# Antibody side chains at the surface of a Xanthomonas nucleotidyltransferase

The target is a nucleotidyltransferase from Xanthomonas.

Target sequence: MSLEVTSHRSAIRRLVASHGATNPRLVGAGSPNVDASILVDLKPGTSDADMTRLHAELEELLRGRIDLLTPRDVPARQRATLLQGVQVI

Starting antibody Fv, numbered sequentially along each chain: VH: QVQLVQSGAEVKKPGASVKVSCKASGYTFVGRIMHWVRQAPGQGLEWMGRINRSGRVTKYAPRLQDRVTMTRDTSTSTVYMELSSLRSEDTAVYYCARQDDKVDSIDYWGQGTTVTVSS VL: DVVMTQSPLSLPVTLGQPASISCKSSQSLVDSKGYNNLNWFQQRPGQSPRRLIYEASKRASGVPDRFSGSGSGTDFTLKISRVEAEDVGVYYCMQVVQFPSTFGQGTRLEIK

This is the structural model for those sequences.
């Protein structure tokens, strides 16, 4: 683990829930220039501003650079592969 | 010192494409969310879209989504905006703009790139 | 799309006098944490925009304290306590709460 996700599971789940998202998952496939990729589902009504703040707070918690994604953020061609490699947080 | 240096002015014919670059320098962090905003002569600002830190996620203004493509090369700290099927209405100054690291706000703007579309 | 409406669109002001610019949004700009996600930018003649205010009321680094922002929900105001010659330009509000982000039409500030 390049980031300490395992040691922060509770905190990650609380941050995600408090910003109108659910079901945080760690993406197994790496991406260049980030330390980890976290995939979430959005609750209805969750705004861009909510997600921007969540992203910043997760980077602060984990002390690293992350991608914060939803399934719709991934091009359809890559989505099946991405979703097969996730680990539930 | 933070700098967003954009490529030079372009003159294009209707139907062509243009690709504008924006190179970031002067800060130590891996890339930021980058926006593109354009301004037609004598007009206000129009948000075109944004690209996330890794380049994996793009979001485009619905009016432009069929013609705009944003990419980034994180190894050179450069972002690109390509607009296809150009029309005279696309004549504008095109700005790249960096999002603040902590808040949902643009904190720095490039110098602008003038694109002129004329027959 | 969230519509951002600025008034006035043209604002002639005497040097040294206060100026006030209104920005109204068609939807609330409050996020789930209670922040008002409204930004103000200044564009001087021939220049790129620069950030003045973020989160409705927070002054960006390097911005003089004669600039202040206020408001919440759908109604926001940018104030300049004493207008100086270098304040000439166009002022834009921008919402960043709902996709797509949108700008107000701009307010042109001129010296009488």
């Amino acid at each position: 683990m390049s980031l300490e996700v395992t040691s922060h599971r509770s905190a990650i789940r609380r941050l995600v829930a408090s910003h109108g998202a659910t079901n945080p998952r760690l993406v197994g496939a790496g991406s260049p220039n980030v330390d980890a990729s976290i995939l979430v589902d959005l609750k209805p009504g969750t705004s861009d501003a909510d997600m921007t703040r969540l992203h910043a707070e997760l980077e602060e918690l984990l002390r690293g650079r992350i991608d914060l994604l939803t399934p719709r953020d991934v091009p359809a061609r890559q989505r099946a592969t991405l979703l097969q490699g996730v680990q539930v947080i | 010192q933070v700098q967003l240096v954009q490529s030079g002015a372009e003159v294009k014919k209707p139907g062509a494409s243009v690709k504008v670059s924006c190179k970031a320098s002067g800060y130590t962090f891996v890339g930021r969310i980058m926006h593109w905003v354009r301004q037609a002569p004598g007009q206000g600002l129009e948000w075109m879209g944004r690209i996330n830190r890794s380049g994996r996620v793009t979001k485009y203004a619905p009016r432009l989504q069929d013609r705009v493509t944003m990419t980034r090369d994180t190894s050179t700290s450069t972002v690109y905006m390509e607009l296809s099927s150009l029309r005279s209405e696309d004549t504008a100054v095109y700005y790249c703009a960096r999002q603040d690291d902590k808040v949902d706000s643009i904190d720095y703007w490039g110098q602008g790139t003038t694109v002129t579309v004329s027959s | 799309d969230v519509v951002m409406t600025q008034s006035p669109l043209s604002l002639p002001v005497t040097l040294g006098q206060p100026a006030s610019i209104s920005c109204k949004s068609s939807q609330s700009l409050v996020d789930s944490k209670g922040y008002n996600n409204l930004n103000w930018f200044q564009q001087r003649p021939g220049q790129s925009p620069r950030r003045l205010i973020y989160e409705a009321s927070k002054r960006a680094s390097g911005v003089p304290d004669r600039f202040s922002g206020s408001g919440s929900g759908t109604d926001f105001t940018l104030k300049i306590s004493r207008v100086e010659a270098e304040d000439v330009g166009v002022y834009y509000c921008m919402q960043v709460v709902q996709f797509p982000s949108t700008f107000g039409q701009g307010t042109r500030l001129e010296i009488k």

Every structure and binding outcome here comes from prediction, not measurement.

## The light CDR3 and heavy CDR1 and CDR3 loops

The first mutant replaces light Q98, which grazes target S47. Swap in Q98Y and the binder ends up weaker in prediction, so the starting design remains the reference, meaning the best design so far. The mutant has no reliable pose, so its contacts cannot explain the loss.

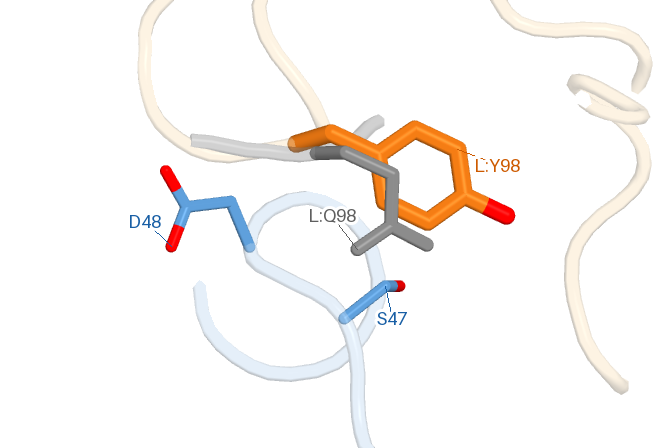
Light Q98Y laid onto the reference pose near target S47 and D48, with the old side chain gray, the new one orange and the target blue. In every panel, a dashed line is a polar contact in that particular model; the text counts only contacts that most of the models share.

Heavy V30 rests against target N33. Were the binder to take on V30D, the predicted result would be an improvement in binding, and this mutant becomes the reference. The aspartate still touches N33, while heavy R53 leaves target H55. A polar side chain may simply suit the asparagine's amide better than valine does.

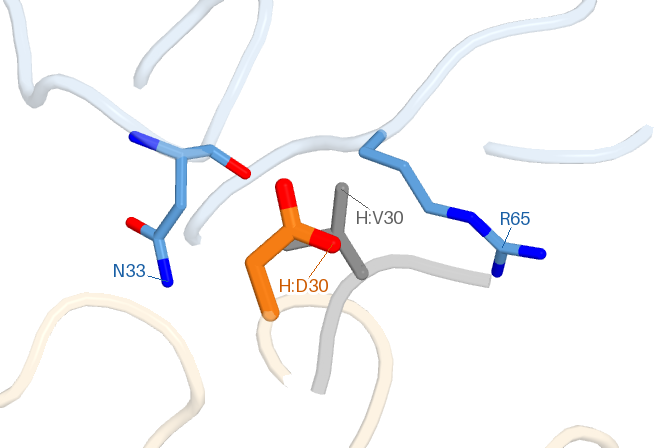
Heavy V30D beside target N33 and R65.

Heavy K102F and light Q98N come together, replacing a lysine that skims target A56 and a glutamine that skims target S47 and D48. Carrying both, the binder is predicted to be far weaker than the reference. No dependable pose emerges, and neither replacement can be singled out.

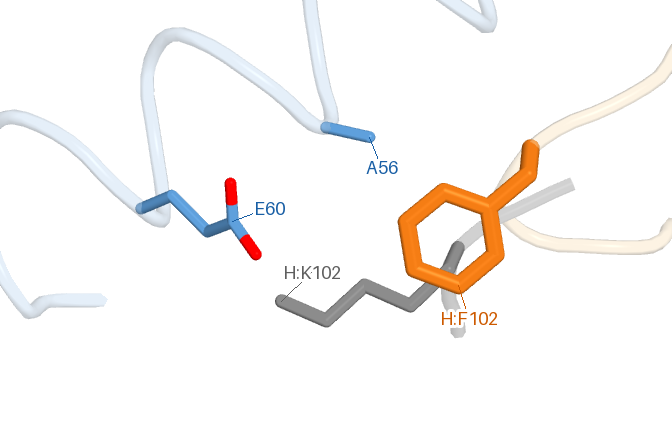
Heavy K102F with target A56 and E60.

Light F99 makes only glancing contact with target D48. Swap in F99L and the modelled binder ends up stronger, giving a new reference. The leucine lies against D48 and hydrogen bonds to it through its backbone, and light V97 gains a backbone bond to target A49. The smaller side chain may let the loop settle closer, outweighing the loss of heavy D30's contact with target N33 and heavy R50's salt bridge to D48.

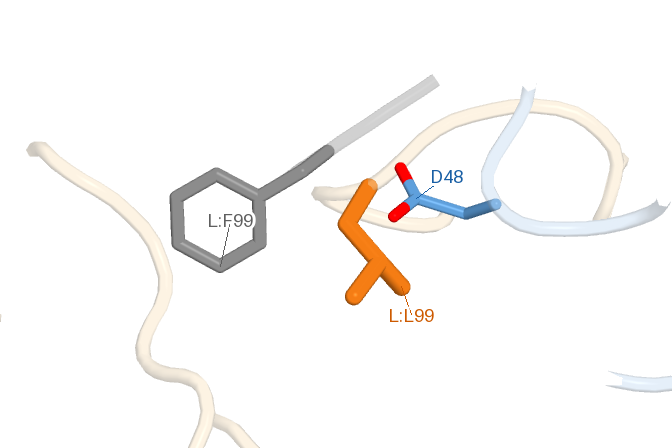
Light F99L next to target D48.

## Heavy CDR2 and the light-chain loops

Heavy S54 hydrogen bonds to target D67. Were it to become S54R, the computed result would be a large loss of binding. The arginine gives up that bond, lies against target V34 and R65, and pairs with target E59, while heavy R53 loses its contacts with V34 and R65. It probably crowds its neighbor aside, and the new salt bridge does not make up for the disruption.

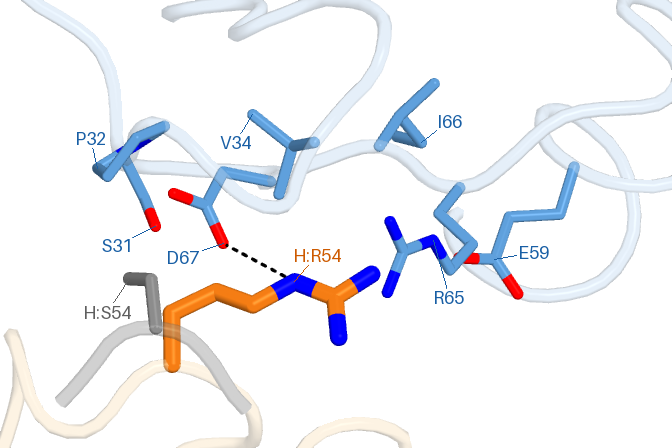
Heavy S54R among target V34, E59, R65 and D67.

Light D31W replaces an aspartate that forms a salt bridge with target R53 and sits near target D50. Its companion, light V96I, alters a residue that brushes target A49. With this pair, the binder is expected to be far weaker than the reference. The pose is uncertain, so the missing negative charge is only a possible cause, as is added bulk at either site.

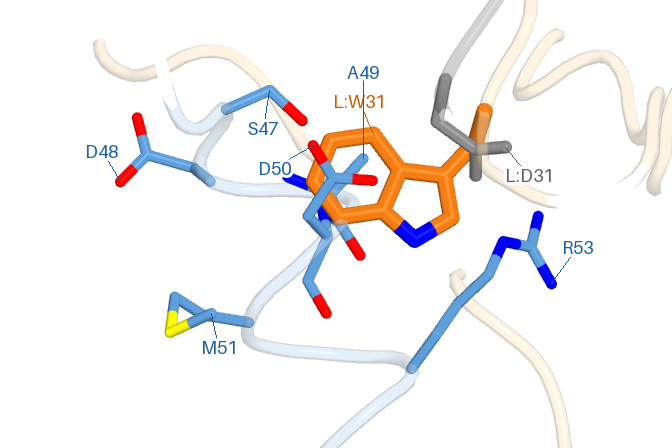
Light D31W laid onto the reference pose near target A49, D50 and R53.

Heavy R56 forms a salt bridge with target D67, hydrogen bonds to target S37 and leans on target L69. Light V97 bonds backbone to backbone with target D48 and A49, and rests against the latter. Swap in heavy R56S and light V97G, and predicted binding ends up far weaker. The serine manages only a hydrogen bond to D67, the glycine loses A49, and light S32 and L99 lose backbone bonds to the target. Shrinking these side chains may loosen both patches, though their effects cannot be separated.

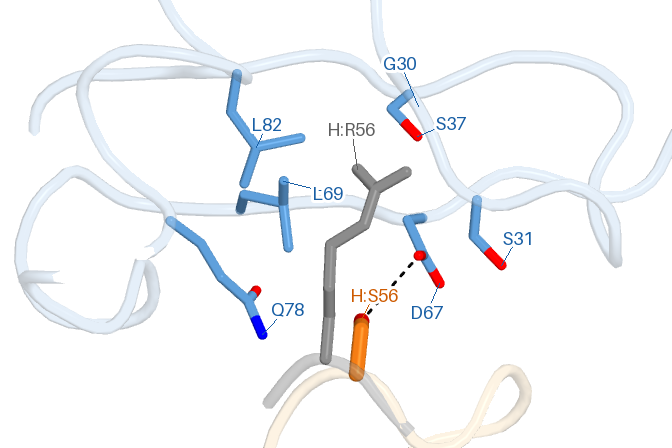
Heavy R56S with target S37, D67 and L69.

Light K33 lies along target H19 and R53. Were the binder to adopt K33H, a loss of binding would be expected. Histidine keeps the H19 contact but not the R53 one, which suggests that lysine's long, flexible chain is better at spanning the two.

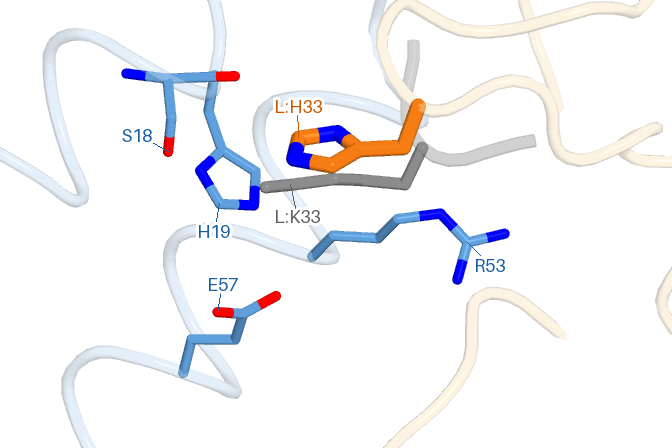
Light K33H near target H19 and R53.

Light L99 holds target D48 through packing and a backbone hydrogen bond. Carrying L99R, the binder is predicted to be about as strong as the reference, which keeps its leucine. Arginine makes a salt bridge to D48, but the backbone bond disappears, as do the links from light V97 to target A49's backbone and from heavy K59 to target D73. The gain and losses seem to cancel.

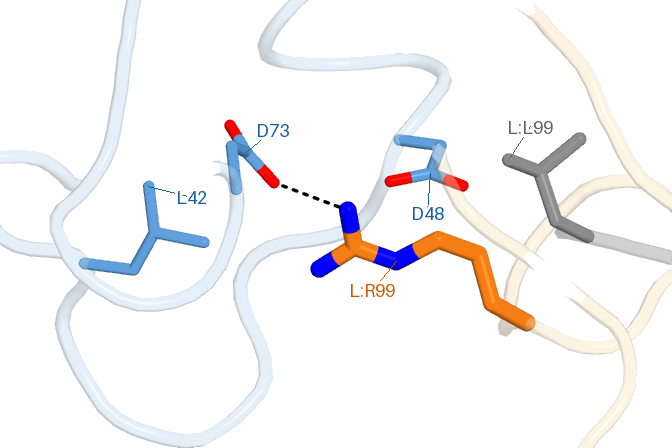
Light L99R with target L42, D48 and D73.

Heavy R56Q replaces the arginine touching target S37, D67 and L69, while light S32E replaces a serine hydrogen bonded to target D50. Swap in both and the binder comes out weaker in the model. It also docks differently, with the glutamine by target V34, E59 and R65 and the glutamate on target A80. Removing a positive charge near one aspartate and adding a negative charge near another could each disfavor the earlier pose.

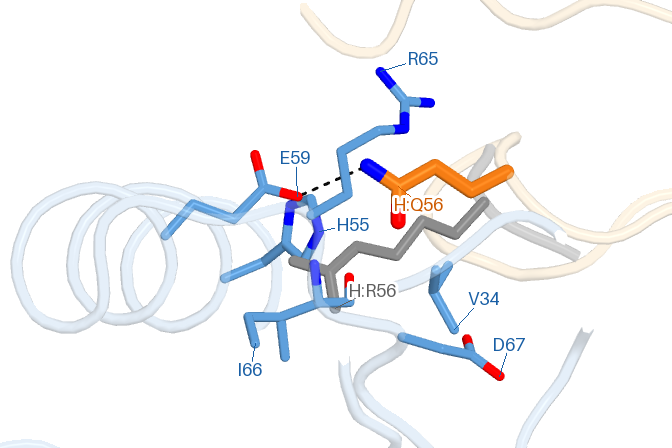
Heavy R56Q near target V34, E59 and R65, with the reference binder laid onto the new pose.

Heavy S54I removes the hydroxyl that bonds to target D67. Were the binder to take it on, predicted binding would fall sharply. Isoleucine touches D67 without a hydrogen bond, and heavy R53 slips off target V34. A bulky, nonpolar group is probably a poor partner for this carboxylate.

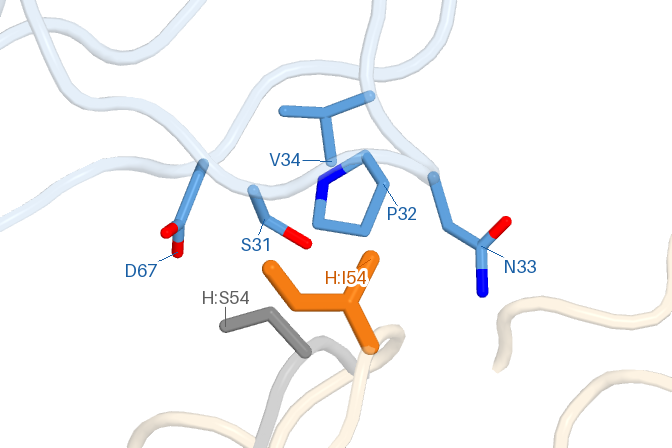
Heavy S54I beside target V34 and D67.

## Around the target's aspartates

Light S101 has no consistent contact with the target. Carrying S101H, the binder is predicted to be stronger, and it becomes the reference. The histidine only brushes target D48, but heavy R50 regains its salt bridge to that residue. Meanwhile light L99 loses its backbone bond to D48, and heavy D104 loses its hydrogen bond to target T52 and approaches D48's like charge. The benefit may be indirect, as these mixed changes do not clearly explain it.

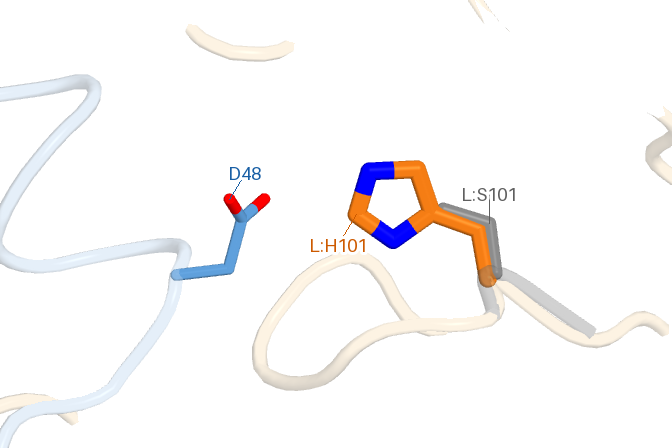
Light S101H near target D48.

Heavy R56N and light S32R change the arginine at target S37, D67 and L69 and the serine at target D50. Swap in the pair and the binder ends up stronger by prediction, so both join the reference.

Light R32 keeps the backbone bond to D50 and adds a salt bridge. It also lies against target H19 and G20 and hydrogen bonds to target T46 and the backbone of target P44. Heavy N56 hardly reaches target D67 and D73, but the backbones of heavy R53 and S54 now bond to D67, and heavy D101 pairs with target R65. The new arginine's charge and reach look well suited to its site, although no mutant isolates either replacement.

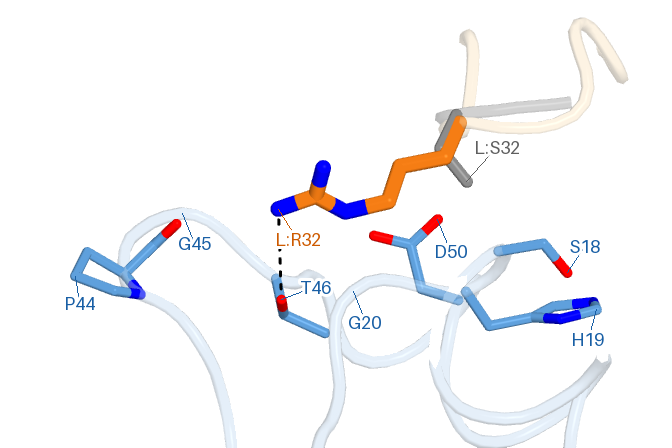
Light S32R among target H19, G20, P44, T46 and D50.

Heavy S54 now bonds to target D67 through both side chain and backbone, while light N37 touches target A49 and hydrogen bonds to target R53. Were the binder to take on heavy S54L and light N37D, the modelled result would be a large loss. The aspartate keeps A49 and forms a salt bridge with target R53. The leucine merely rests on target V34 and D67, and heavy R53 loses its hold on target N33, V34 and D67. The earlier heavy S54 mutants make leucine the likely culprit, but N37D may contribute.

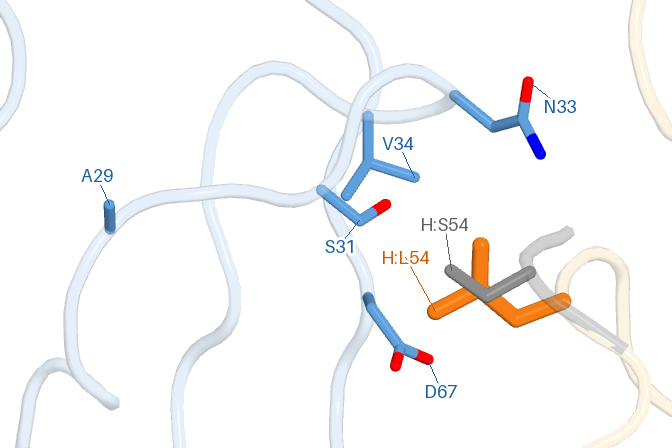
Heavy S54L with target N33, V34 and D67.

Heavy R50 forms a salt bridge with target D48. Carrying R50K, the binder is expected to be little different from the reference, so the arginine stays. Lysine makes the same bridge, suggesting that either positive side chain will serve.

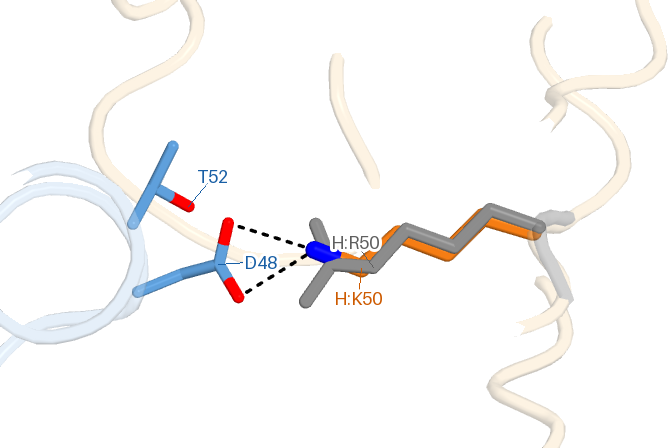
Heavy R50K beside target D48 and T52.

Light N37L replaces the amide that touches target A49 and bonds to target R53. Swap it in and computed binding ends up far weaker. Leucine keeps the A49 contact but cannot make the hydrogen bond. Heavy D101 also loses its bridge to target R65, and light R32 leaves target G20. Since leucine and asparagine are similar in size, lost polarity is the likely problem.

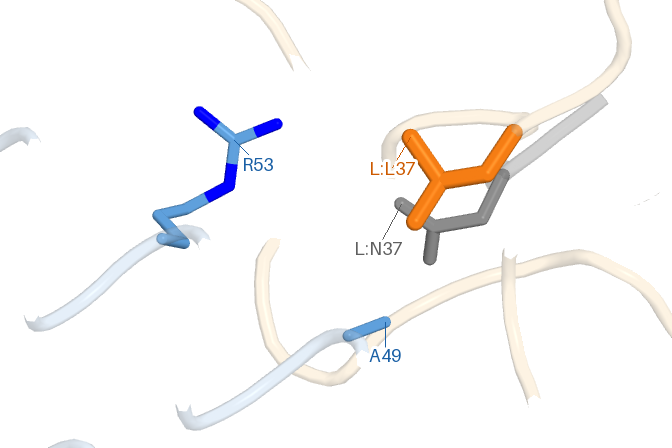
Light N37L with target A49 and R53.

## The whole interface

The best design carries heavy V30D and R56N with light S32R, F99L and S101H. It is predicted to bind far better than the start, and its interface is modelled with confidence.

Its sequence: VH: QVQLVQSGAEVKKPGASVKVSCKASGYTFDGRIMHWVRQAPGQGLEWMGRINRSGNVTKYAPRLQDRVTMTRDTSTSTVYMELSSLRSEDTAVYYCARQDDKVDSIDYWGQGTTVTVSS VL: DVVMTQSPLSLPVTLGQPASISCKSSQSLVDRKGYNNLNWFQQRPGQSPRRLIYEASKRASGVPDRFSGSGSGTDFTLKISRVEAEDVGVYYCMQVVQLPHTFGQGTRLEIK

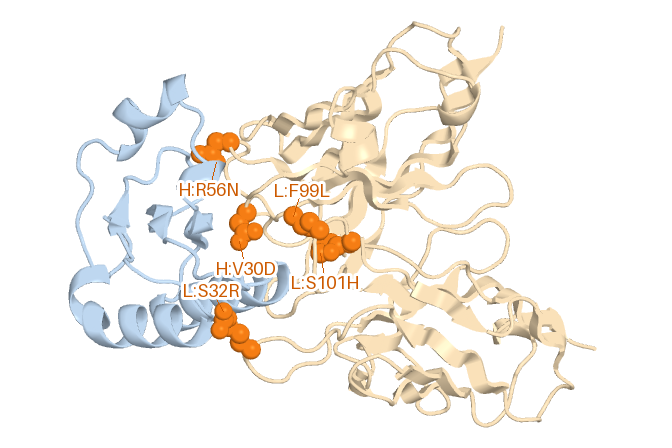
The final complex, with the target pale blue, the binder pale orange and the side chains that differ from the start shown as orange spheres.

The predictions favor a binder that gives each of the target's aspartates D48, D50 and D67 a suitable partner. At D67, that means a small hydrogen-bonding serine at heavy 54, supported by heavy N52 and R53. At D48, it means arginine or lysine at heavy 50, leucine or arginine at light 99, and the backbone of light V97. At D50, arginine at light 32 is favored, at least alongside asparagine at heavy 56.

Around target R53, the preferred design keeps acidic light D31 and E55, a long lysine at light 33 and a polar amide at light 37. At the margins, aspartate at heavy 30 and histidine at light 101 help, for less obvious reasons.

The predictions disfavor bulk at heavy 54, leucine at light 37, histidine at light 33 and tyrosine at light 98. Paired replacements also suggest caution with tryptophan at light 31, an acid at light 32 and glycine at light 97. A new salt bridge alone is no assurance of better predicted binding, especially when it costs hydrogen bonds already in place.